Researcher: What surface does this antibody Fv cover on its target, the inhibitor I9 domain of subtilisin-like protease 9 from Arthroderma otae?

Target: SYIVVMKGAVTEAEFKDHQVWASRIHRRSKRDGAADGLDGLKTTFDFQGFKAYCGTFDKESIERITRSSDVDYVEADRVVKM

Starting binder: VH: QVQLLESGAELARPGASVKLSCKASGYTLADYNMQWVRQRPGQGLEWIGAIDPGNGGTRYSQKFKGKATLTADTSSSTASMQLSSLASEDSAVYYCARENTIGLYWGQGTSVTVSS VL: DIQMTQSPSSLSASLGGKVTITCKANQDIDHDLAWYQHKPGKGPRLLIYYADILKSGISSRFSGSGSGRDYSFSISNLEPEDAATYYCLQMYNPNLTFGGGTKLEIK

Modeller: It covers a helical face bearing Asp17, Trp21, Arg24 and Arg28, plus loops around Lys7 and Asp70. All structures and outcomes here are computed predictions, with no assay behind them. Binder residues are marked heavy or light, the rest are the target's, and numbering is sequential along each chain.

Researcher: Would a candidate with heavy Tyr27Leu + heavy Ile102Tyr lose grip?

Modeller: Yes, its predicted grip loosens, so the start stays. Heavy Tyr27 grazes Ala9 and heavy Ile102 rests on Asp17, but the candidate cannot be placed reliably, leaving the cause open.

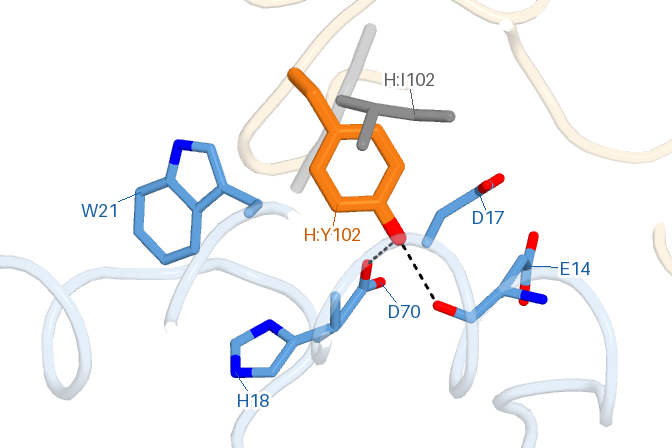
Heavy Ile102Tyr near Asp17 and Trp21, with the old side chain gray, the new orange and target residues blue. These views use one predicted model apiece and draw its polar contacts as dashes; a bond that most other predictions lack is treated as absent in the text.

Researcher: Imagine heavy Thr101Gln + light Asp30Trp. How would affinity compare?

Modeller: Predicted affinity is lower than the start's. Heavy Thr101 hydrogen-bonds to His18, Ser68 and Asp70, whereas glutamine only lies against Trp21 and Ser68. Light Trp30 gives up aspartate's salt bridge to Arg64. Either mutation could be responsible.

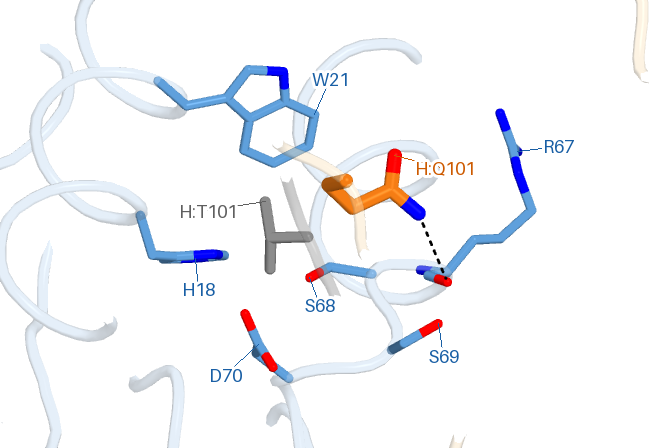
Heavy Thr101Gln with His18, Trp21, Ser68 and Asp70.

Researcher: Does heavy Pro53Arg + heavy Ile102Val retain, exceed or fall short of the starting binding?

Modeller: It exceeds it in the prediction, becoming the best design so far. Heavy Pro53 has no stable contact, while arginine reaches Ser69 and hydrogen-bonds to the Arg67 backbone, despite the positive Lys7 nearby. Heavy Val102 keeps the Asp17 packing, and light Lys55 gains a salt bridge there. Arginine's reach may help, though neither mutation is tested alone.

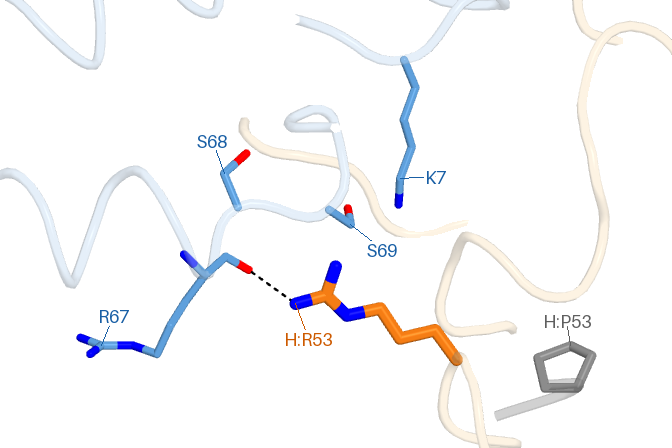
Heavy Pro53Arg near Lys7, Arg67 and Ser69, with the old binder laid onto the new pose.

Researcher: True or false: heavy Tyr32Val + light Tyr50Lys binds less well than the best design so far.

Modeller: True, predicted binding is far weaker, with no dependable pose. Heavy Tyr32 normally contacts Lys7, Ser69 and Asp70, and light Tyr50 lies against Trp21, Ile25 and the Arg24, Arg28 and Arg64 patch. Those arginines may repel lysine, or the heavy-chain ring may be missed.

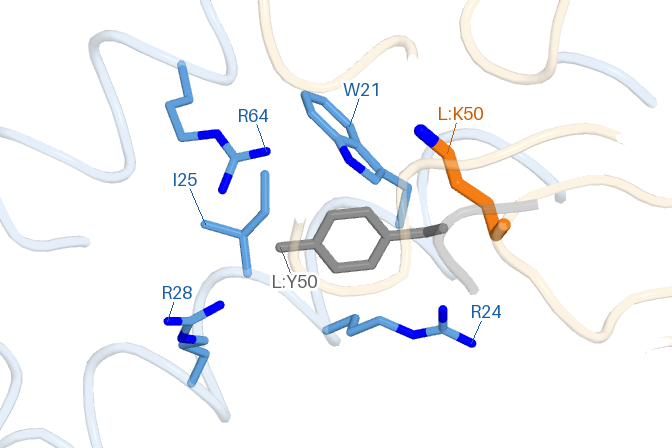
Light Tyr50Lys with Trp21, Arg24, Arg28 and Arg64.

Researcher: I only have budget for improvements. Does heavy Asn100His + light Tyr50Gly qualify?

Modeller: It doesn't; modelled binding goes down. Heavy His100 hydrogen-bonds to Asp70, where asparagine packs, but light Gly50 replaces the ring's broad contact with a backbone hydrogen bond to Arg28. Glycine may make that loop too flexible, though the effects cannot be separated.

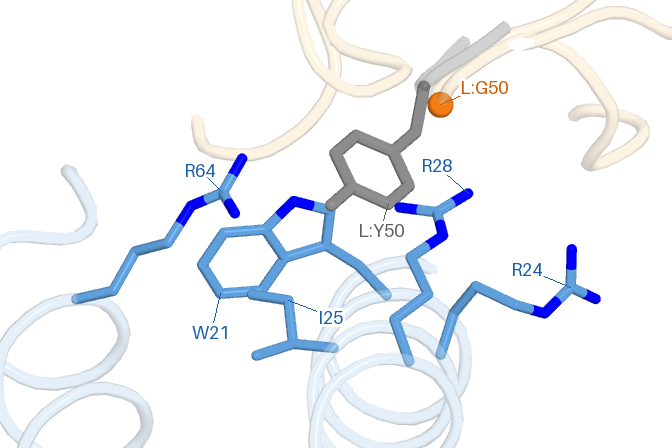
Light Tyr50Gly with Trp21, Arg24 and Arg28.

Researcher: Does light Tyr49His favour or disfavour binding?

Modeller: Neither, by prediction, so tyrosine stays. This framework residue packs against Asp17 and hydrogen-bonds to its backbone, while histidine only brushes Asp17 and Trp21. The contacts don't explain why that loss is tolerated.

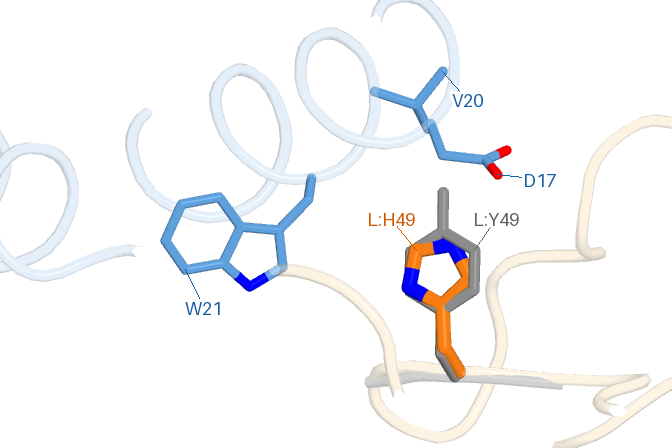
Light Tyr49His with Asp17, Val20 and Trp21.

Researcher: Would light Ser56Tyr loosen the grip?

Modeller: No, the predicted grip tightens, making this the best design so far. In light CDR2, serine's side-chain hydrogen bond to Asp17 goes, but the backbone one remains. Tyrosine adds packing against Ala13 and Lys16 and a hydrogen bond to Lys16. Covering more of the helix probably explains the gain.

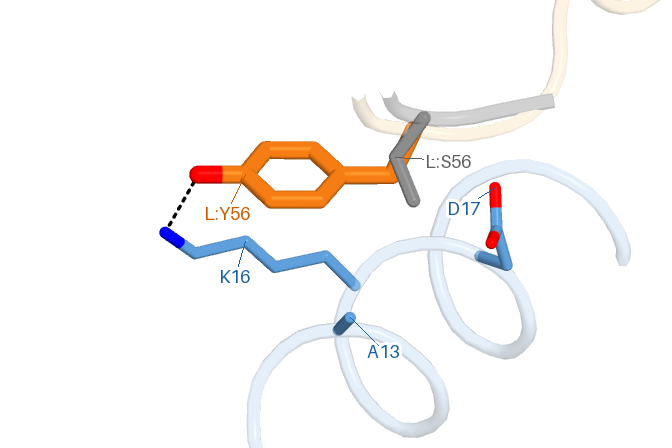
Light Ser56Tyr with Ala13, Lys16 and Asp17.

Researcher: Imagine adding heavy Arg53Tyr + light Tyr49Leu. How would affinity compare?

Modeller: Lower affinity is expected. Heavy Tyr53 merely grazes Lys7, giving up arginine's hold on Arg67 and Ser69. Light Leu49 still meets Asp17 but loses tyrosine's hydrogen bonds. Heavy Thr101 also loses its bonds to His18 and Asp70, so the cost may be spread out.

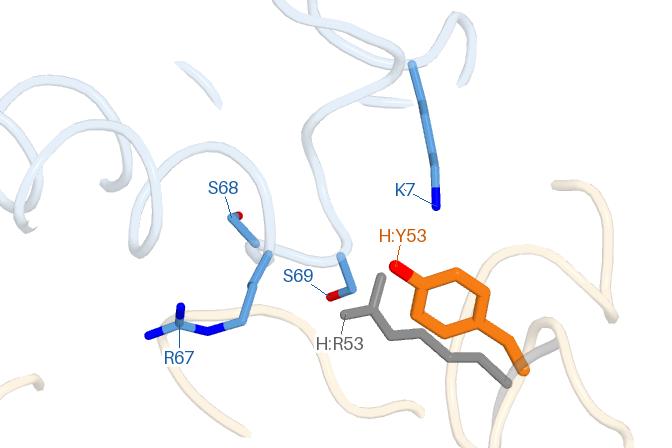
Heavy Arg53Tyr with Lys7, Arg67 and Ser69.

Researcher: Does heavy Gly26Asp + light Ile53Ala match, exceed or fall short of the best design so far?

Modeller: It matches it in predicted binding and is not kept. Heavy position 26 skims Ala9 either way. Light Ala53 loses most of isoleucine's packing against Val20 and Arg24, perhaps offset by changes such as a new salt bridge from light Asp30 to Arg28.

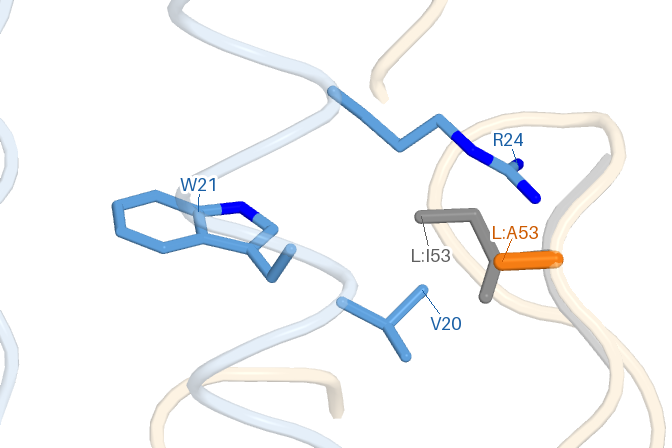
Light Ile53Ala with Val20, Trp21 and Arg24.

Researcher: True or false: heavy Tyr27Phe + light Tyr56Phe weakens binding.

Modeller: True, it is predicted to bind less well. Heavy position 27 still just brushes Ala9. Light Phe56 keeps the packing but lacks the hydroxyl that bonds to Lys16. That may matter, although hydrogen bonds to Asp70 and Arg64 also disappear elsewhere.

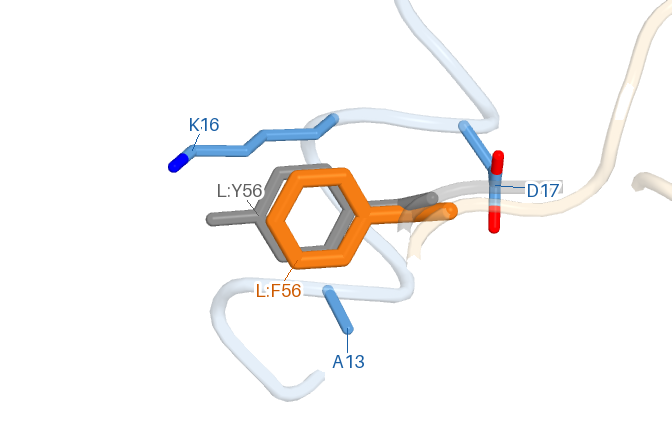
Light Tyr56Phe with Ala13, Lys16 and Asp17.

Researcher: Does light Ile53Glu + light Tyr56Trp qualify for my budget?

Modeller: It doesn't; computed binding drops. Light Glu53 keeps the Val20 contact and forms salt bridges with Arg24 and Arg27, while light Asp52 loses its bridge to Arg28. Light Trp56, like phenylalanine, packs without bonding to Lys16, hinting that a ring alone is insufficient.

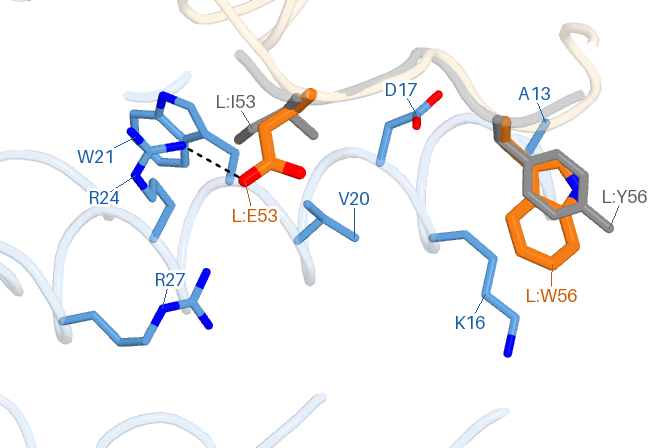
Light Ile53Glu + light Tyr56Trp with Lys16, Val20, Arg24 and Arg27.

Researcher: Comment on whether light Ile53Tyr favours binding.

Modeller: It strongly disfavours it in the prediction. Tyrosine keeps isoleucine's contacts with Val20 and Arg24 and adds a hydrogen bond to Arg24, so the contacts don't explain the fall. The ring may be too bulky here.

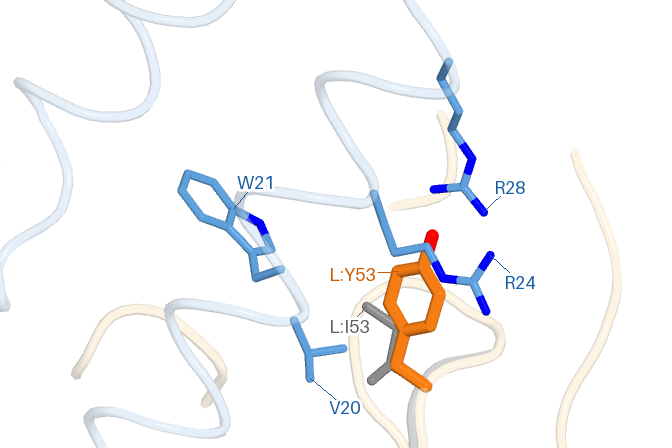
Light Ile53Tyr with Val20, Arg24 and Arg28.

Researcher: Would a heavy Thr101Asp candidate lose grip?

Modeller: No, its modelled grip is about the same, and threonine stays. In heavy CDR3, aspartate loses the bonds to His18 and Asp70, but keeps Trp21 and Ser68 and bonds to the Ser69 backbone. A small polar residue apparently has more than one way to fit.

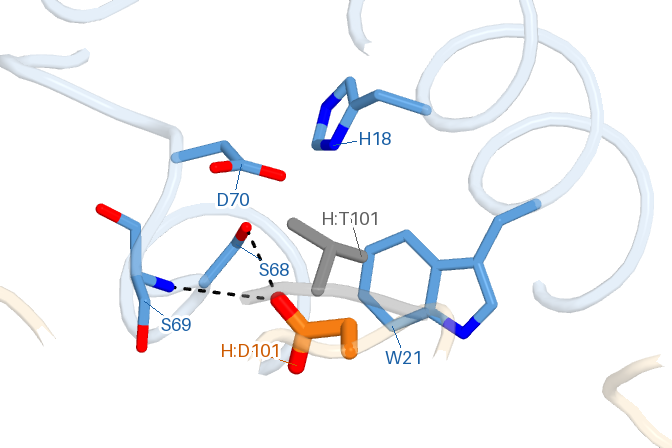
Heavy Thr101Asp with His18, Trp21, Ser68, Ser69 and Asp70.

Researcher: Suppose the only change is light Asp52Glu. How does affinity compare?

Modeller: Predicted affinity is roughly unchanged, so aspartate stays. Both acids form salt bridges with Arg24 and Arg28, suggesting that these flexible partners accommodate either length.

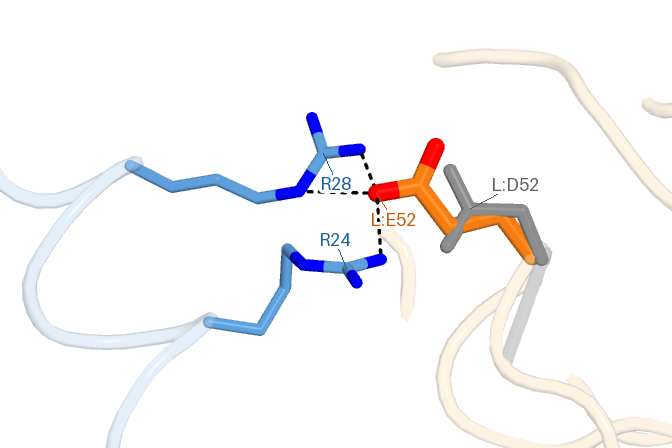
Light Asp52Glu with Arg24 and Arg28.

Researcher: Does heavy Arg53Met + light Lys55Asp retain, exceed or fall short of the current binding?

Modeller: It falls far short in the prediction, and its placement is uncertain. Methionine cannot replace arginine's hydrogen bond to the Arg67 backbone, and light Asp55 puts an acid where lysine pairs with Asp17. Repulsion is plausible, but that mutation is not isolated.

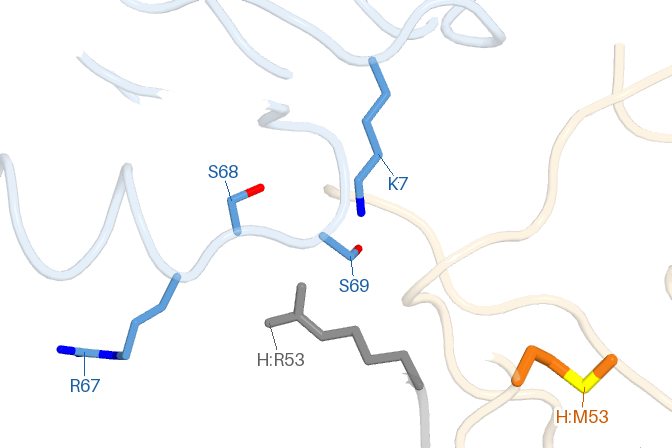
Heavy Arg53Met near Lys7, Arg67 and Ser69, with the candidate laid onto the earlier design's pose.

Researcher: True or false: with light Tyr50Thr + light Ile53Leu, binding is weaker.

Modeller: False; predicted binding improves, and this becomes the best design so far. Light Thr50 only skims Trp21 and Arg24, shedding tyrosine's broad packing and its bond to Arg64. Light Leu53 keeps Val20 and Arg24, while light Asp52 loses its Arg28 bridge. These contacts don't account for the gain, and neither mutation can take sole credit.

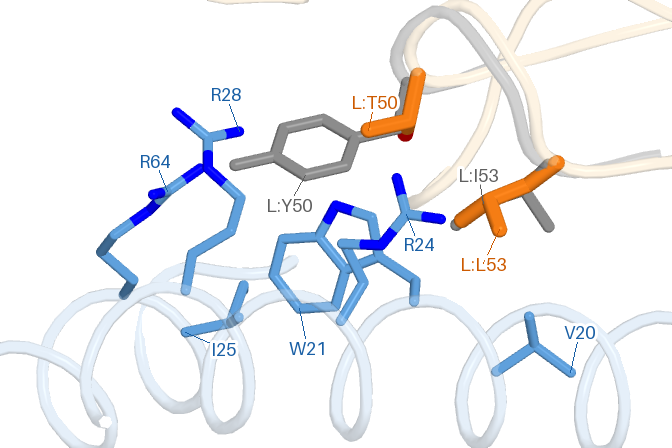
Light Tyr50Thr + light Ile53Leu with Val20, Trp21, Arg24 and Arg28.

Researcher: Does light Asn95Ile qualify as an improvement worth paying for?

Modeller: It doesn't; predicted binding is flat. Neither residue at this light CDR3 position makes lasting contact with the target.

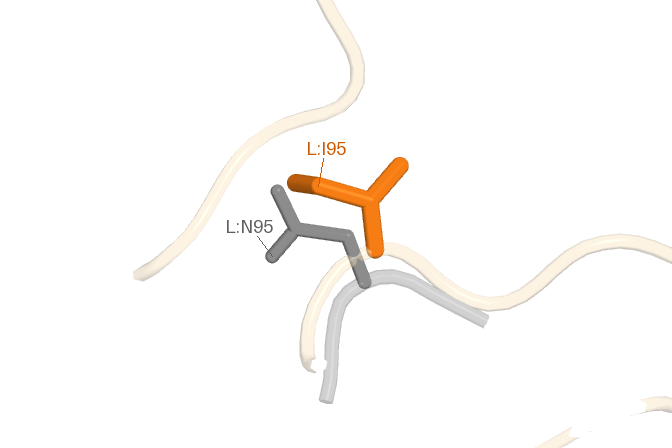
Light Asn95Ile, with no target residue close enough to draw.

Researcher: Does light Asp32Val favour or disfavour binding?

Modeller: It is predicted to do neither, so aspartate stays. This light CDR1 position has no consistent target contact before or after.

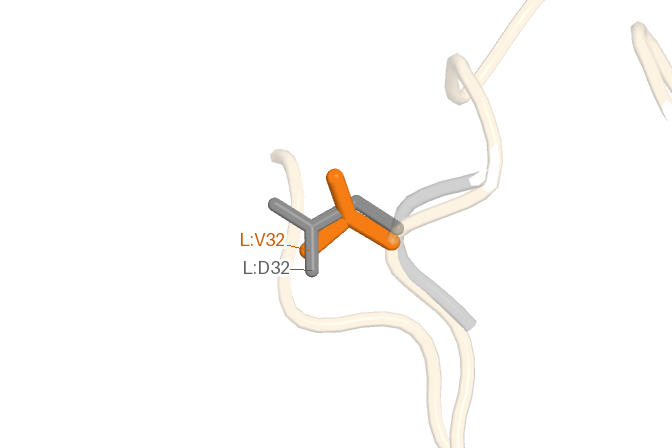
Light Asp32Val, with no target residue within drawing range.

Researcher: Which design is best overall?

Modeller: The one carrying heavy Pro53Arg + heavy Ile102Val + light Tyr50Thr + light Ile53Leu + light Ser56Tyr. Its predicted binding is far better than the start's, and its interface is modelled with confidence.

Final binder: VH: QVQLLESGAELARPGASVKLSCKASGYTLADYNMQWVRQRPGQGLEWIGAIDRGNGGTRYSQKFKGKATLTADTSSSTASMQLSSLASEDSAVYYCARENTVGLYWGQGTSVTVSS VL: DIQMTQSPSSLSASLGGKVTITCKANQDIDHDLAWYQHKPGKGPRLLIYTADLLKYGISSRFSGSGSGRDYSFSISNLEPEDAATYYCLQMYNPNLTFGGGTKLEIK

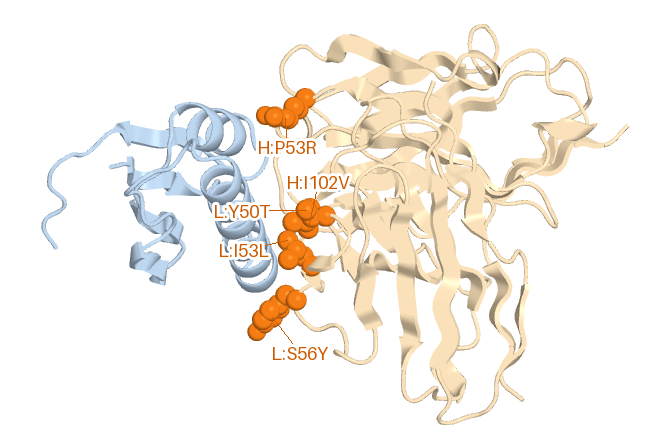
The final complex, target pale blue and binder pale orange, with side chains that differ from the start as orange spheres.

Researcher: What does this target want from a binder?

Modeller: Along the helix, the predictions favour tyrosine at light 56 against Ala13 and Lys16, the only gain traced to a single mutation. The best design also surrounds Asp17 with light Lys55, light Tyr49 and heavy Val102, places a medium aliphatic residue at light 53 on Val20, and meets Arg24 and Arg28 with acids at light 52 and 30. Heavy Arg98 pairs with Glu14. Light 50 needs no ring, at least alongside light Leu53.

At the loops, the predictions favour heavy Arg53 reaching Ser69 and the Arg67 backbone, and a small polar residue at heavy 101, with heavy Tyr32 and heavy Asn100 holding Asp70.

They argue against tyrosine at light 53. Less certainly, because the mutations come in pairs, they also disfavour an acid at light 55, lysine or glycine at light 50, phenylalanine or tryptophan at light 56, and replacing heavy Tyr32 or heavy Arg53.